# A nanobody against a Rhodobacterales HutD family protein

The surface this nanobody covers on its target, a HutD family protein from Rhodobacterales, combines β-strands with neighboring loops. It offers aromatic rings, a low stretch of small side chains, prolines and scattered charges. All structures and binding outcomes here come from computation, and none is a measurement.

Target sequence: MRFDAAEIRPAPWKNGGGTTRELAVGQDVSGQIWRLSLAEIAREGPFSSFAGQWRIHTIISGQGLRLMGTEETLEALPLAPLEFDGGIALDAQFIEGPCRAVNLIYDPRHLAATAEVRNGSLRAQRGDLVFVIRGALTLGGKNFVAGQGAAVEAPARAEVEGTVLHFEIRVPPKET

Starting nanobody: EVQLVESGGGLVQAGGSLRLSCVASGITISNKVLAWYRQPPGNERDWVATIFPSGTAYADSVKGRFTVSRDNAKNTLYLQMNSLEPEDTATYYCWDMESEIWGQGTLVTVSS

The two are predicted to dock like this:
């Protein structure tokens, strides 16, 4: 399944600090198990909390964020996926100005996920996600440019001429 | 060939503690994503905890009582279970994300 951020209307945050585009969602018989979004982070302030969910947050433009919690501080640096408990309360400070970030938010009861930023060819499996940060991607004979991506439908080698965010998603079988 | 072998299960009284081990072979577990699941008698397999390169996640029912960790030198994943309750009775399985392999399971029985 293909998606294009340019075709999706941004939804403003309640606090006015940014916008979010929902790029894709994954579902199983129990309902929604993950969602992929693109956020425009225009002001410092509280980060949304997602109790019971895990979050992979990747800065794709800007200089990054310092995420301040009561017991910990995290740094979200450019092009470096950051994984953390989505339920913790965090306050975001800019390292240097506004940022754009891709978020994968998912239920760890149903799946495990990892993310990697890639500049060269990659092997994609069914259920993986790809998002083009810069340049171009050819996957399964289809072409993608910055702001576009797909949920991978069959194993394929991807040729990257730029920078791509690659998510591996695996759903453990409950009856084997 | 990838194998995961759980051990350390047994009978324990409520309030007690137990440490489970999952020894991996055929893969190196450092910087990998692995998880513990459990299957109570007559029920579906439930998620318990996941360890990531950067942190850990826990099911609400075990948060604060269970701790997942890894020993890279021994290629072993651990689950430390404290303040055990009868509801924790289950067969516990480890699972590796990369290989998608399950262990055989180890039975934990918590008596009242």
């Amino acid at each position: 399944m293909r998606f294009d951020a340019a075709e999706i209307r941004p939804a403003p945050w309640k606090n006015g600090g940014g916008t979010t585009r929902e790029l894709a969602v994954g579902q199983d018989v129990s309902g929604q198990i993950w969602r992929l979004s693109l956020a425009e982070i225009a002001r410092e302030g509280p980060f949304s909390s997602f109790a019971g969910q895990w979050r992979i947050h990747t800065i794709i433009s800007g200089q990054g964020l310092r995420l301040m919690g009561t017991e910990e501080t995290l740094e979200a640096l450019p092009l470096a996926p950051l994984e953390f408990d989505g339920g913790i309360a965090l306050d975001a400070q800019f390292i240097e100005g506004p940022c754009r970030a891709v978020n994968l938010i998912y239920d760890p009861r149903h799946l495990a996920a990892t993310a990697e930023v890639r500049n060269g060819s990659l092997r994609a499996q069914r259920g993986d996600l790809v998002f083009v940060i810069r340049g171009a991607l050819t996957l399964g004979g289809k072409n993608f440019v910055a702001g576009q991506g797909a949920a991978v439908e069959a194993p394929a080698r991807a040729e990257v001429e730029g920078t791509v965010l690659h998510f591996e998603i695996r759903v453990p079988p409950k009856e084997t | 060939e990838v194998q995961l072998v759980e051990s350390g299960g047994g009978l324990v009284q409520a309030g007690g503690s137990l440490r489970l081990s999952c020894v991996a072979s055929g893969i190196t577990i450092s910087n990998k994503v692995l998880a513990w699941y459990r299957q109570p008698p007559g029920n579906e397999r439930d998620w318990v905890a996941t360890i990531f390169p950067s942190g850990t996640a826990y099911a609400d029912s075990v948060k604060g009582r269970f701790t997942v960790s890894r020993d890279n030198a021994k290629n072993t994943l651990y689950l430390q279970m404290n303040s055990l309750e009868p509801e924790d009775t289950a067969t516990y399985y480890c699972w590796d994300m990369e290989s998608e392999i399950w262990g055989q399971g180890t039975l934990v029985t918590v008596s009242s």

Numbering runs sequentially along each chain, without an antibody numbering scheme. At the start, the binder's CDR2 loop meets target W54, E83 and Y106, and its CDR3 lies across target A112 to T114 and R170. Binder framework residues reach target P108, R109 and P172. Each step mutates the best design so far, called the reference.

## CDR1 and CDR2 against the target's strands

Step 1 is V33I, in CDR1. Per the model, it probably boosts affinity by a large margin. The valine grazes target A112 and T114, and the isoleucine, one carbon larger, also brushes A113. Slightly fuller nonpolar contact may help, but so small a change does not explain the size of the gain. The I33 design becomes the reference.

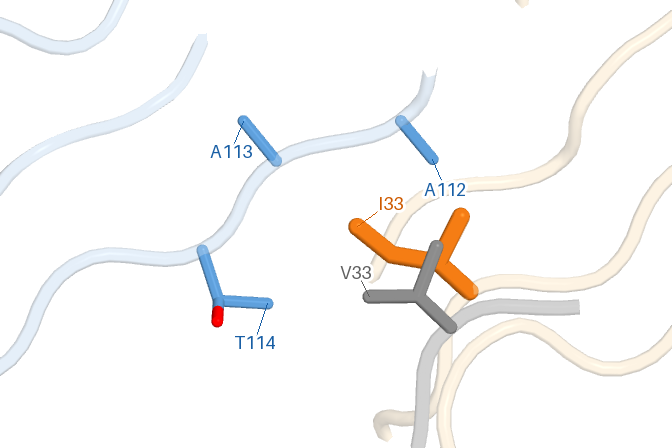
V33I beside target A112, A113 and T114, with the old side chain gray, the new one orange and target residues blue. Dashes in these pictures mark polar contacts in a single prediction; the description keeps to bonds found in a majority of the models.

Step 2 is F52G, in CDR2. With it in place, the target is predicted to be engaged far worse than by the reference. Binder F52 rests against target W54, whereas the glycine variant cannot be placed reliably. Glycine removes the ring and loosens the backbone, and either could undermine the contact.

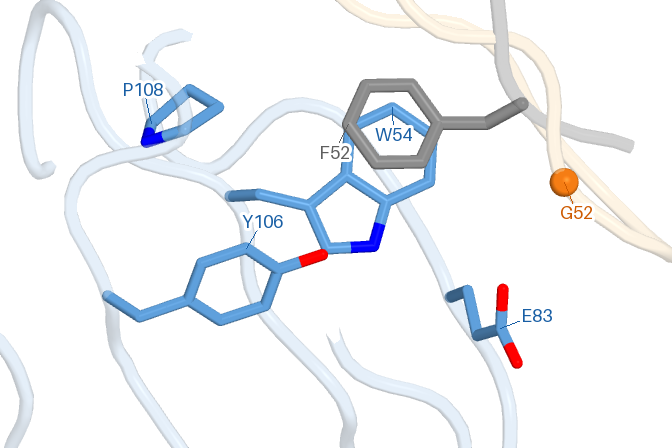
F52G with target W54, E83, Y106 and P108.

Step 3 combines I33F, S54G and A57W. When these enter the reference, predicted binding declines sharply. Beforehand, binder I33 skims target A112 to T114, binder S54 hydrogen-bonds with target E83, and binder A57 sits against target W54 and P108. Afterward, no dependable pose emerges. The large rings may crowd the interface and glycine removes a hydroxyl, but no single mutation can be blamed.

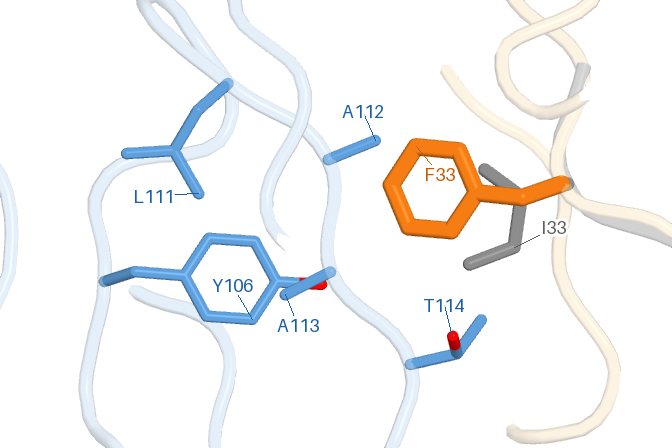
I33F near target Y106 and L111 to T114, with the variant laid onto the earlier design's pose.

Step 4, F52M, seems in the model to diminish affinity greatly. Methionine still lies against target W54, but binder W47, in the framework, loses its hydrogen bond to the backbone of target P108. A flexible chain may brace this region less well than a flat ring, even though both are hydrophobic.

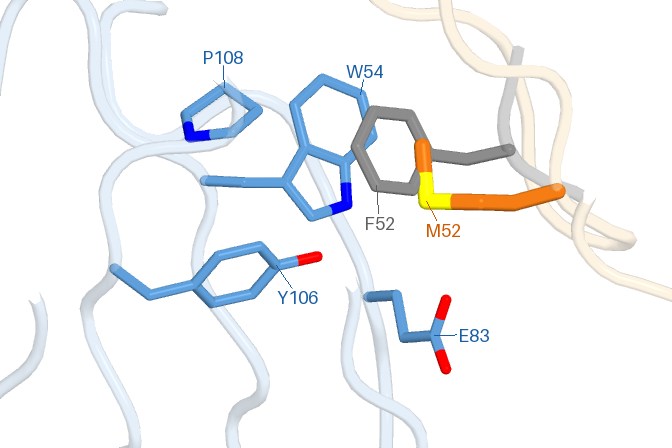
F52M with target W54, E83, Y106 and P108.

Step 5 is S54F, in CDR2. Computationally, this binder compares very unfavorably with the reference. The serine hydrogen-bonds to both the side chain and backbone of target E83, and with phenylalanine the model settles on no trustworthy arrangement. A bulky ring without a hydrogen-bonding group probably suits this close polar contact poorly.

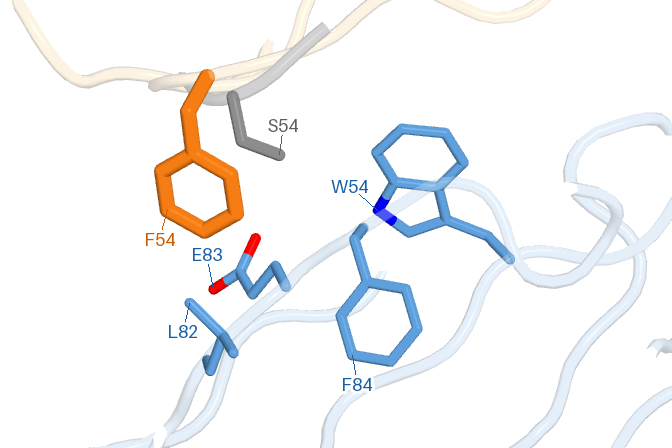
S54F with target W54, L82, E83 and F84.

Step 6 brings G55S, also in CDR2, which greatly weakens predicted affinity. The glycine lightly touches target W54, and serine adds a glancing contact with E83. However, binder W47 and S54 lose their hydrogen bonds to the backbones of target P108 and E83, respectively. Glycine can adopt backbone angles that strain other residues, so the loop may need it to hold its shape.

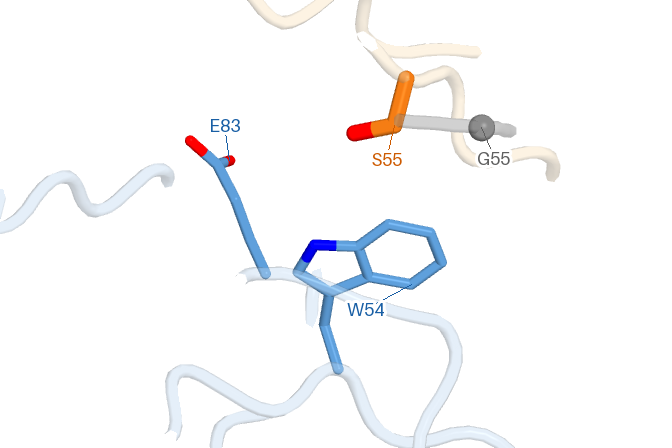
G55S beside target W54 and E83.

Step 7 is S54Y, which the model suggests lowers affinity steeply. The reference has the serine's hydrogen bonds to target E83, while the variant has no reliable pose. Tyrosine keeps a hydroxyl but carries it much farther from the backbone, probably too far to stand in for serine's.

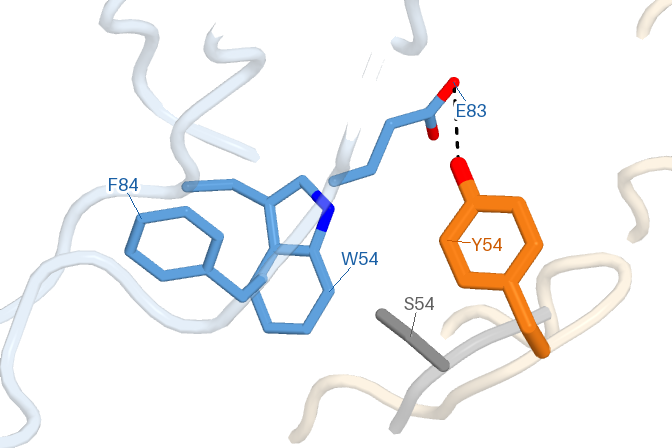
S54Y with target W54, E83 and F84.

Step 8 is S54N. With this mutation, predicted engagement of the target is worse than the reference's. Asparagine only grazes target E83 and makes none of the serine's hydrogen bonds. The penalty is milder than for the aromatic rings, which suggests that both size and precise polar geometry matter here.

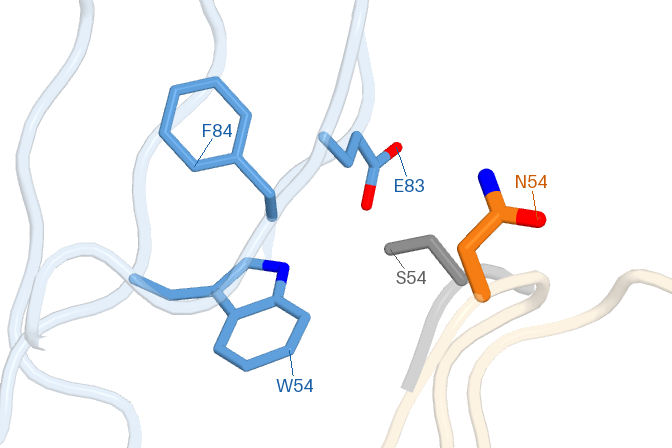
S54N with target W54, E83 and F84.

Step 9 introduces F52W, P53V and S54Y together in CDR2, and modelled binding falls a long way. In the reference, binder F52 meets target W54, while binder P53 and S54 meet target E83. The variant docks differently: its tryptophan lies against target G16, G17 and A42, its tyrosine meets target P12, and its valine has no steady partner. S54Y is already costly alone, so the effects of the other mutations remain unresolved.

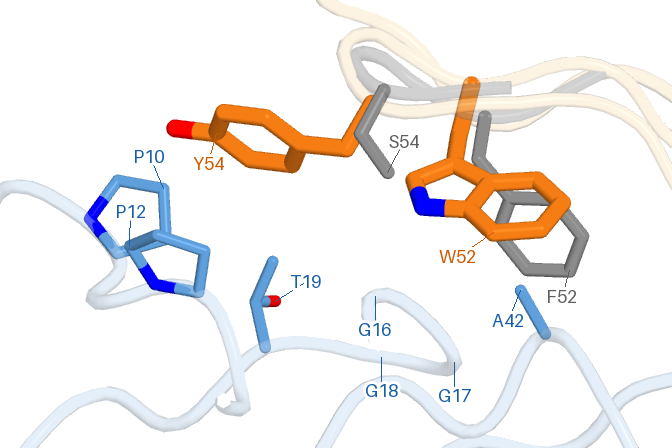
F52W and S54Y near target P12, G16, G17 and A42, with the old binder laid onto the new pose.

Step 10, F52Y, appears to reduce computed affinity. Tyrosine keeps the contact with target W54, reaches E83 and hydrogen-bonds to Y106. Yet binder W47 again loses its bond to the backbone of target P108. Accommodating the hydroxyl may shift the binder, so a new hydrogen bond need not be a net gain.

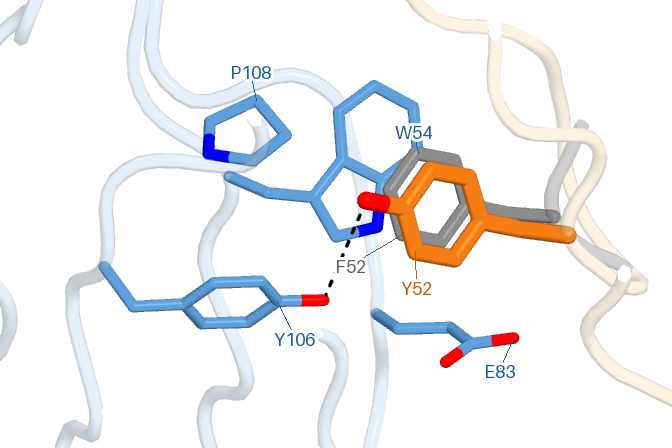
F52Y with target W54, E83, Y106 and P108.

## CDR3 and the surface around target R170

Step 11 is M97Y, in CDR3. In the calculations, this binder compares favorably with the reference. Methionine stretches across target A112, A113, T114, E168 and R170. Tyrosine keeps A112 and R170 but trades the others for L111 and P172, where a broad ring plausibly fits well against nonpolar groups and the arginine's long side chain.

Other binder residues adjust too. I33 settles against target A112, F52 reaches target P108, and W95 gives up target A112 and R170 while gaining P173. The benefit may therefore be spread across the interface. Y97 joins I33 in the reference.

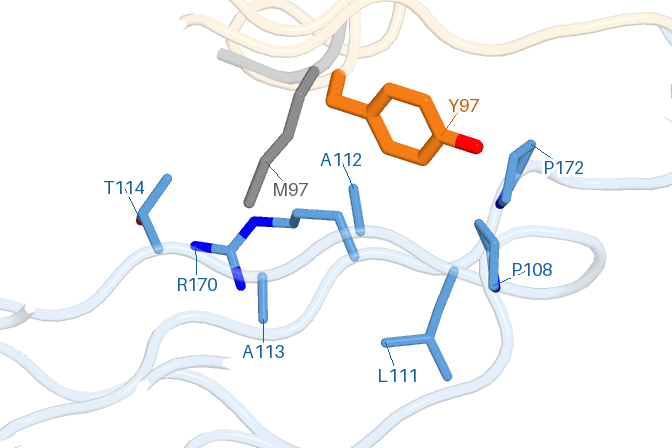
M97Y with target P108, L111 to T114, R170 and P172.

## The CDR1 and CDR2 side of the interface

Step 12 tests F52L, which markedly weakens predicted affinity. Binder F52 now nestles against target W54, Y106 and P108, but the leucine variant finds no convincing placement. Leucine is hydrophobic, yet lacks the flat face that presumably suits these rings.

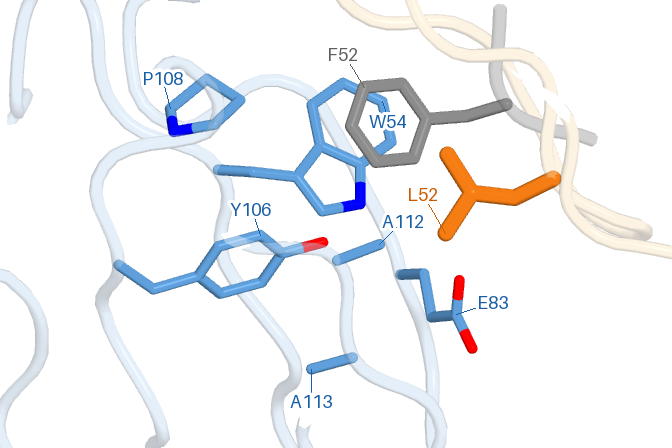
F52L with target W54, E83, Y106, P108, A112 and A113.

Step 13 is I33L. According to the model, it probably costs a great deal of affinity. Isoleucine sits against target A112, whereas leucine leaves the pose uncertain. The two are isomers, so shape is the likely cause: isoleucine, like valine, branches at the β-carbon, and leucine branches one carbon farther out.

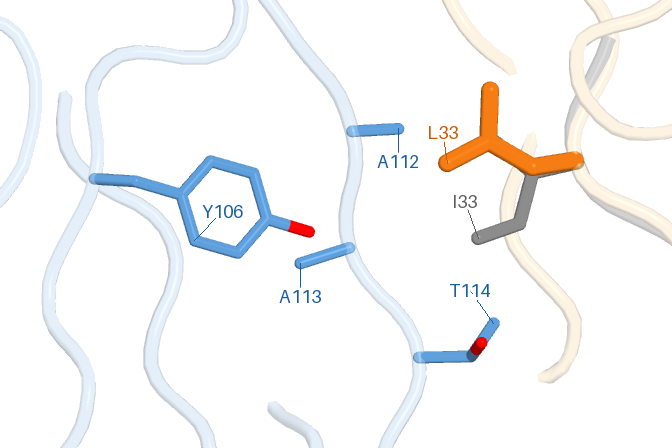
I33L near target Y106 and A112 to T114, with the variant laid onto the earlier design's pose.

Step 14 is F52R, with which the target is engaged far worse in the prediction. The phenylalanine's contacts with target W54, Y106 and P108 disappear as the binder takes another pose. There, arginine forms a salt bridge with target D4, lies against V145 and Q148, and hydrogen-bonds to the backbone of A146. The original largely nonpolar pocket probably accommodates a charge poorly.

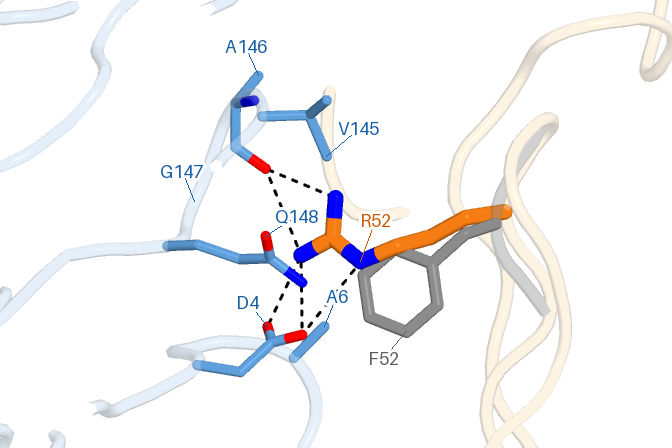
F52R near target D4 and V145 to Q148, with the old binder laid onto the new pose.

Step 15 introduces T28S into CDR1, and predicted binding holds about steady. Neither threonine nor serine makes lasting contact with the target, so losing a methyl group here would be expected to matter little. The reference keeps T28.

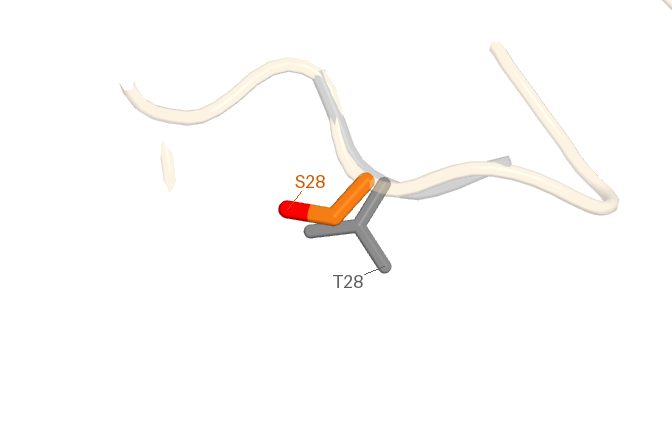
T28S, with no target residue close enough to be drawn.

## The edges of the CDR contacts

Step 16 combines A57M in CDR2 with E98T and S99A in CDR3, and the set seems to enhance computed affinity. Binder A57 touches target W54 and P108, and the longer methionine extends that contact to target G52, Q53 and D85. Binder T98 brushes target R170, where E98 has no steady contact, and position 99 stays clear of the target with either side chain.

Elsewhere, binder W102 gains target T176, while binder F52 loses target P108. Binder S54 keeps its hydrogen bond to the backbone of target E83 but loses its other bonds to that residue. Methionine's wider reach is a plausible contributor, though no variant separates it from its companions. All three mutations enter the reference.

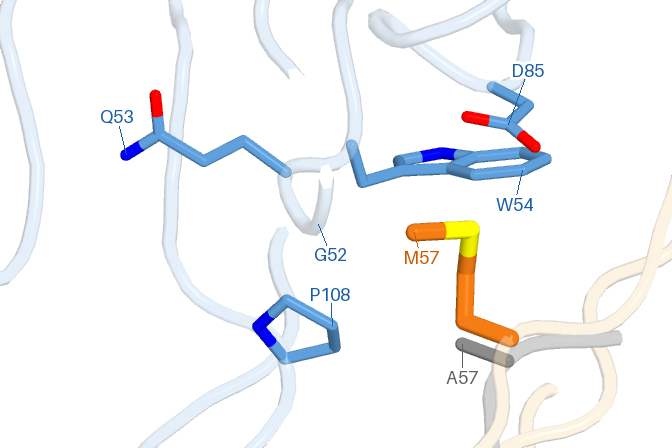
A57M with target G52, Q53, W54, D85 and P108.

Step 17 tries F52L in this new background. Computationally, the variant binds much less favorably than the reference. Phenylalanine lies against target W54 and Y106, and leucine once more yields no credible pose. The nearby methionine apparently cannot make up for the ring.

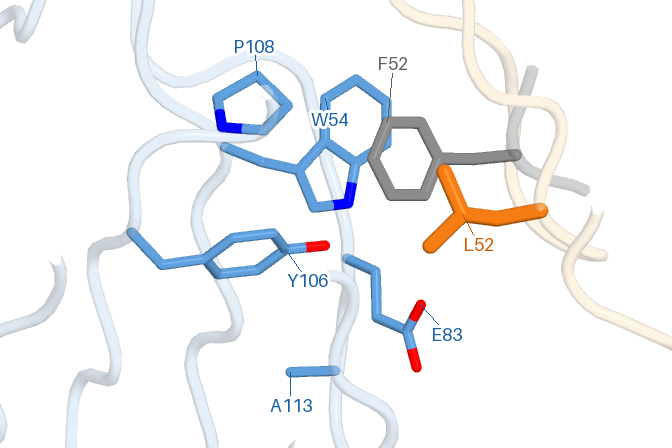
F52L with target W54, E83, Y106, P108 and A113.

Step 18, I33V, leaves predicted affinity about as it is. Isoleucine's firm contact with target A112 becomes a light touch with valine. This reverses step 1 without undoing its large gain, perhaps because the mutations at positions 57 and 97 to 99 now support the interface. A mutation's value can depend on its background. The reference keeps I33.

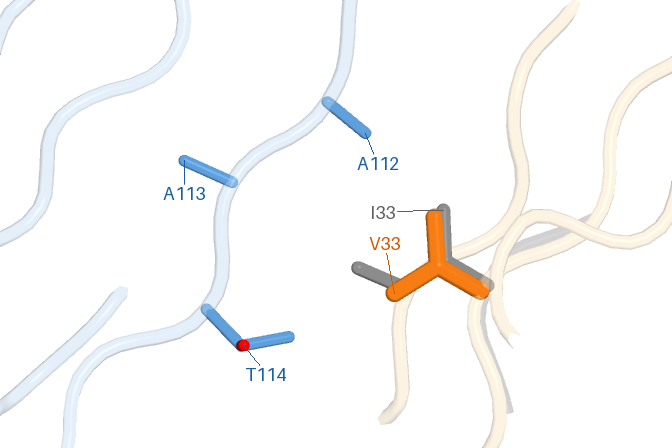
I33V beside target A112, A113 and T114.

## What the target asks of a binder

The best design overall comes from step 16 and carries V33I, A57M, M97Y, E98T and S99A. It is predicted to bind far better than the starting nanobody, with a confidently modelled interface.

Final nanobody: EVQLVESGGGLVQAGGSLRLSCVASGITISNKILAWYRQPPGNERDWVATIFPSGTMYADSVKGRFTVSRDNAKNTLYLQMNSLEPEDTATYYCWDYTAEIWGQGTLVTVSS

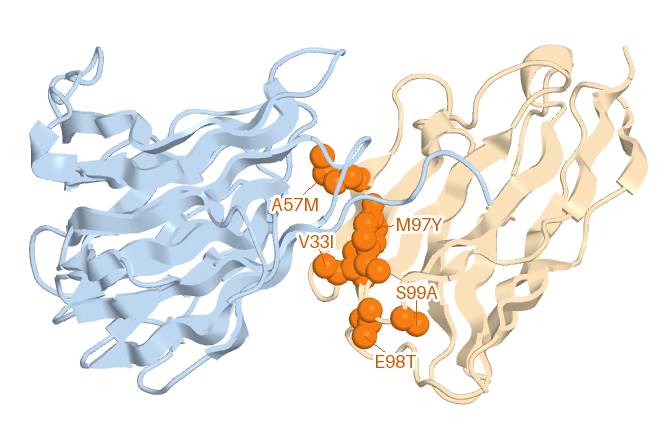
The whole final complex, with the target pale blue, the binder pale orange and side chains that differ from the start as orange spheres.

In the binder's CDR2, the predictions favor phenylalanine at 52 against target W54 and Y106, serine at 54 bonded to the backbone of target E83, and glycine at 55. Methionine at 57 covers more surface around target W54, although its support comes only in combination with T98 and A99.

Near target A112, they favor a β-branched nonpolar residue at binder position 33, either isoleucine or, in the final background, valine. Binder position 97 prefers tyrosine to methionine, lying against target L111, A112, R170 and P172.

Other binder contacts persist without being tested by mutation. E100 forms a salt bridge with target R170, W47 meets target P108 and R109, and Y37, W95 and W102 gather around target P172.

The predictions argue against leucine at binder position 33, larger side chains at 54, serine at 55 and changes that cost W47 its hydrogen bond to target P108. They also disfavor every tested replacement of binder F52, even one as similar as tyrosine.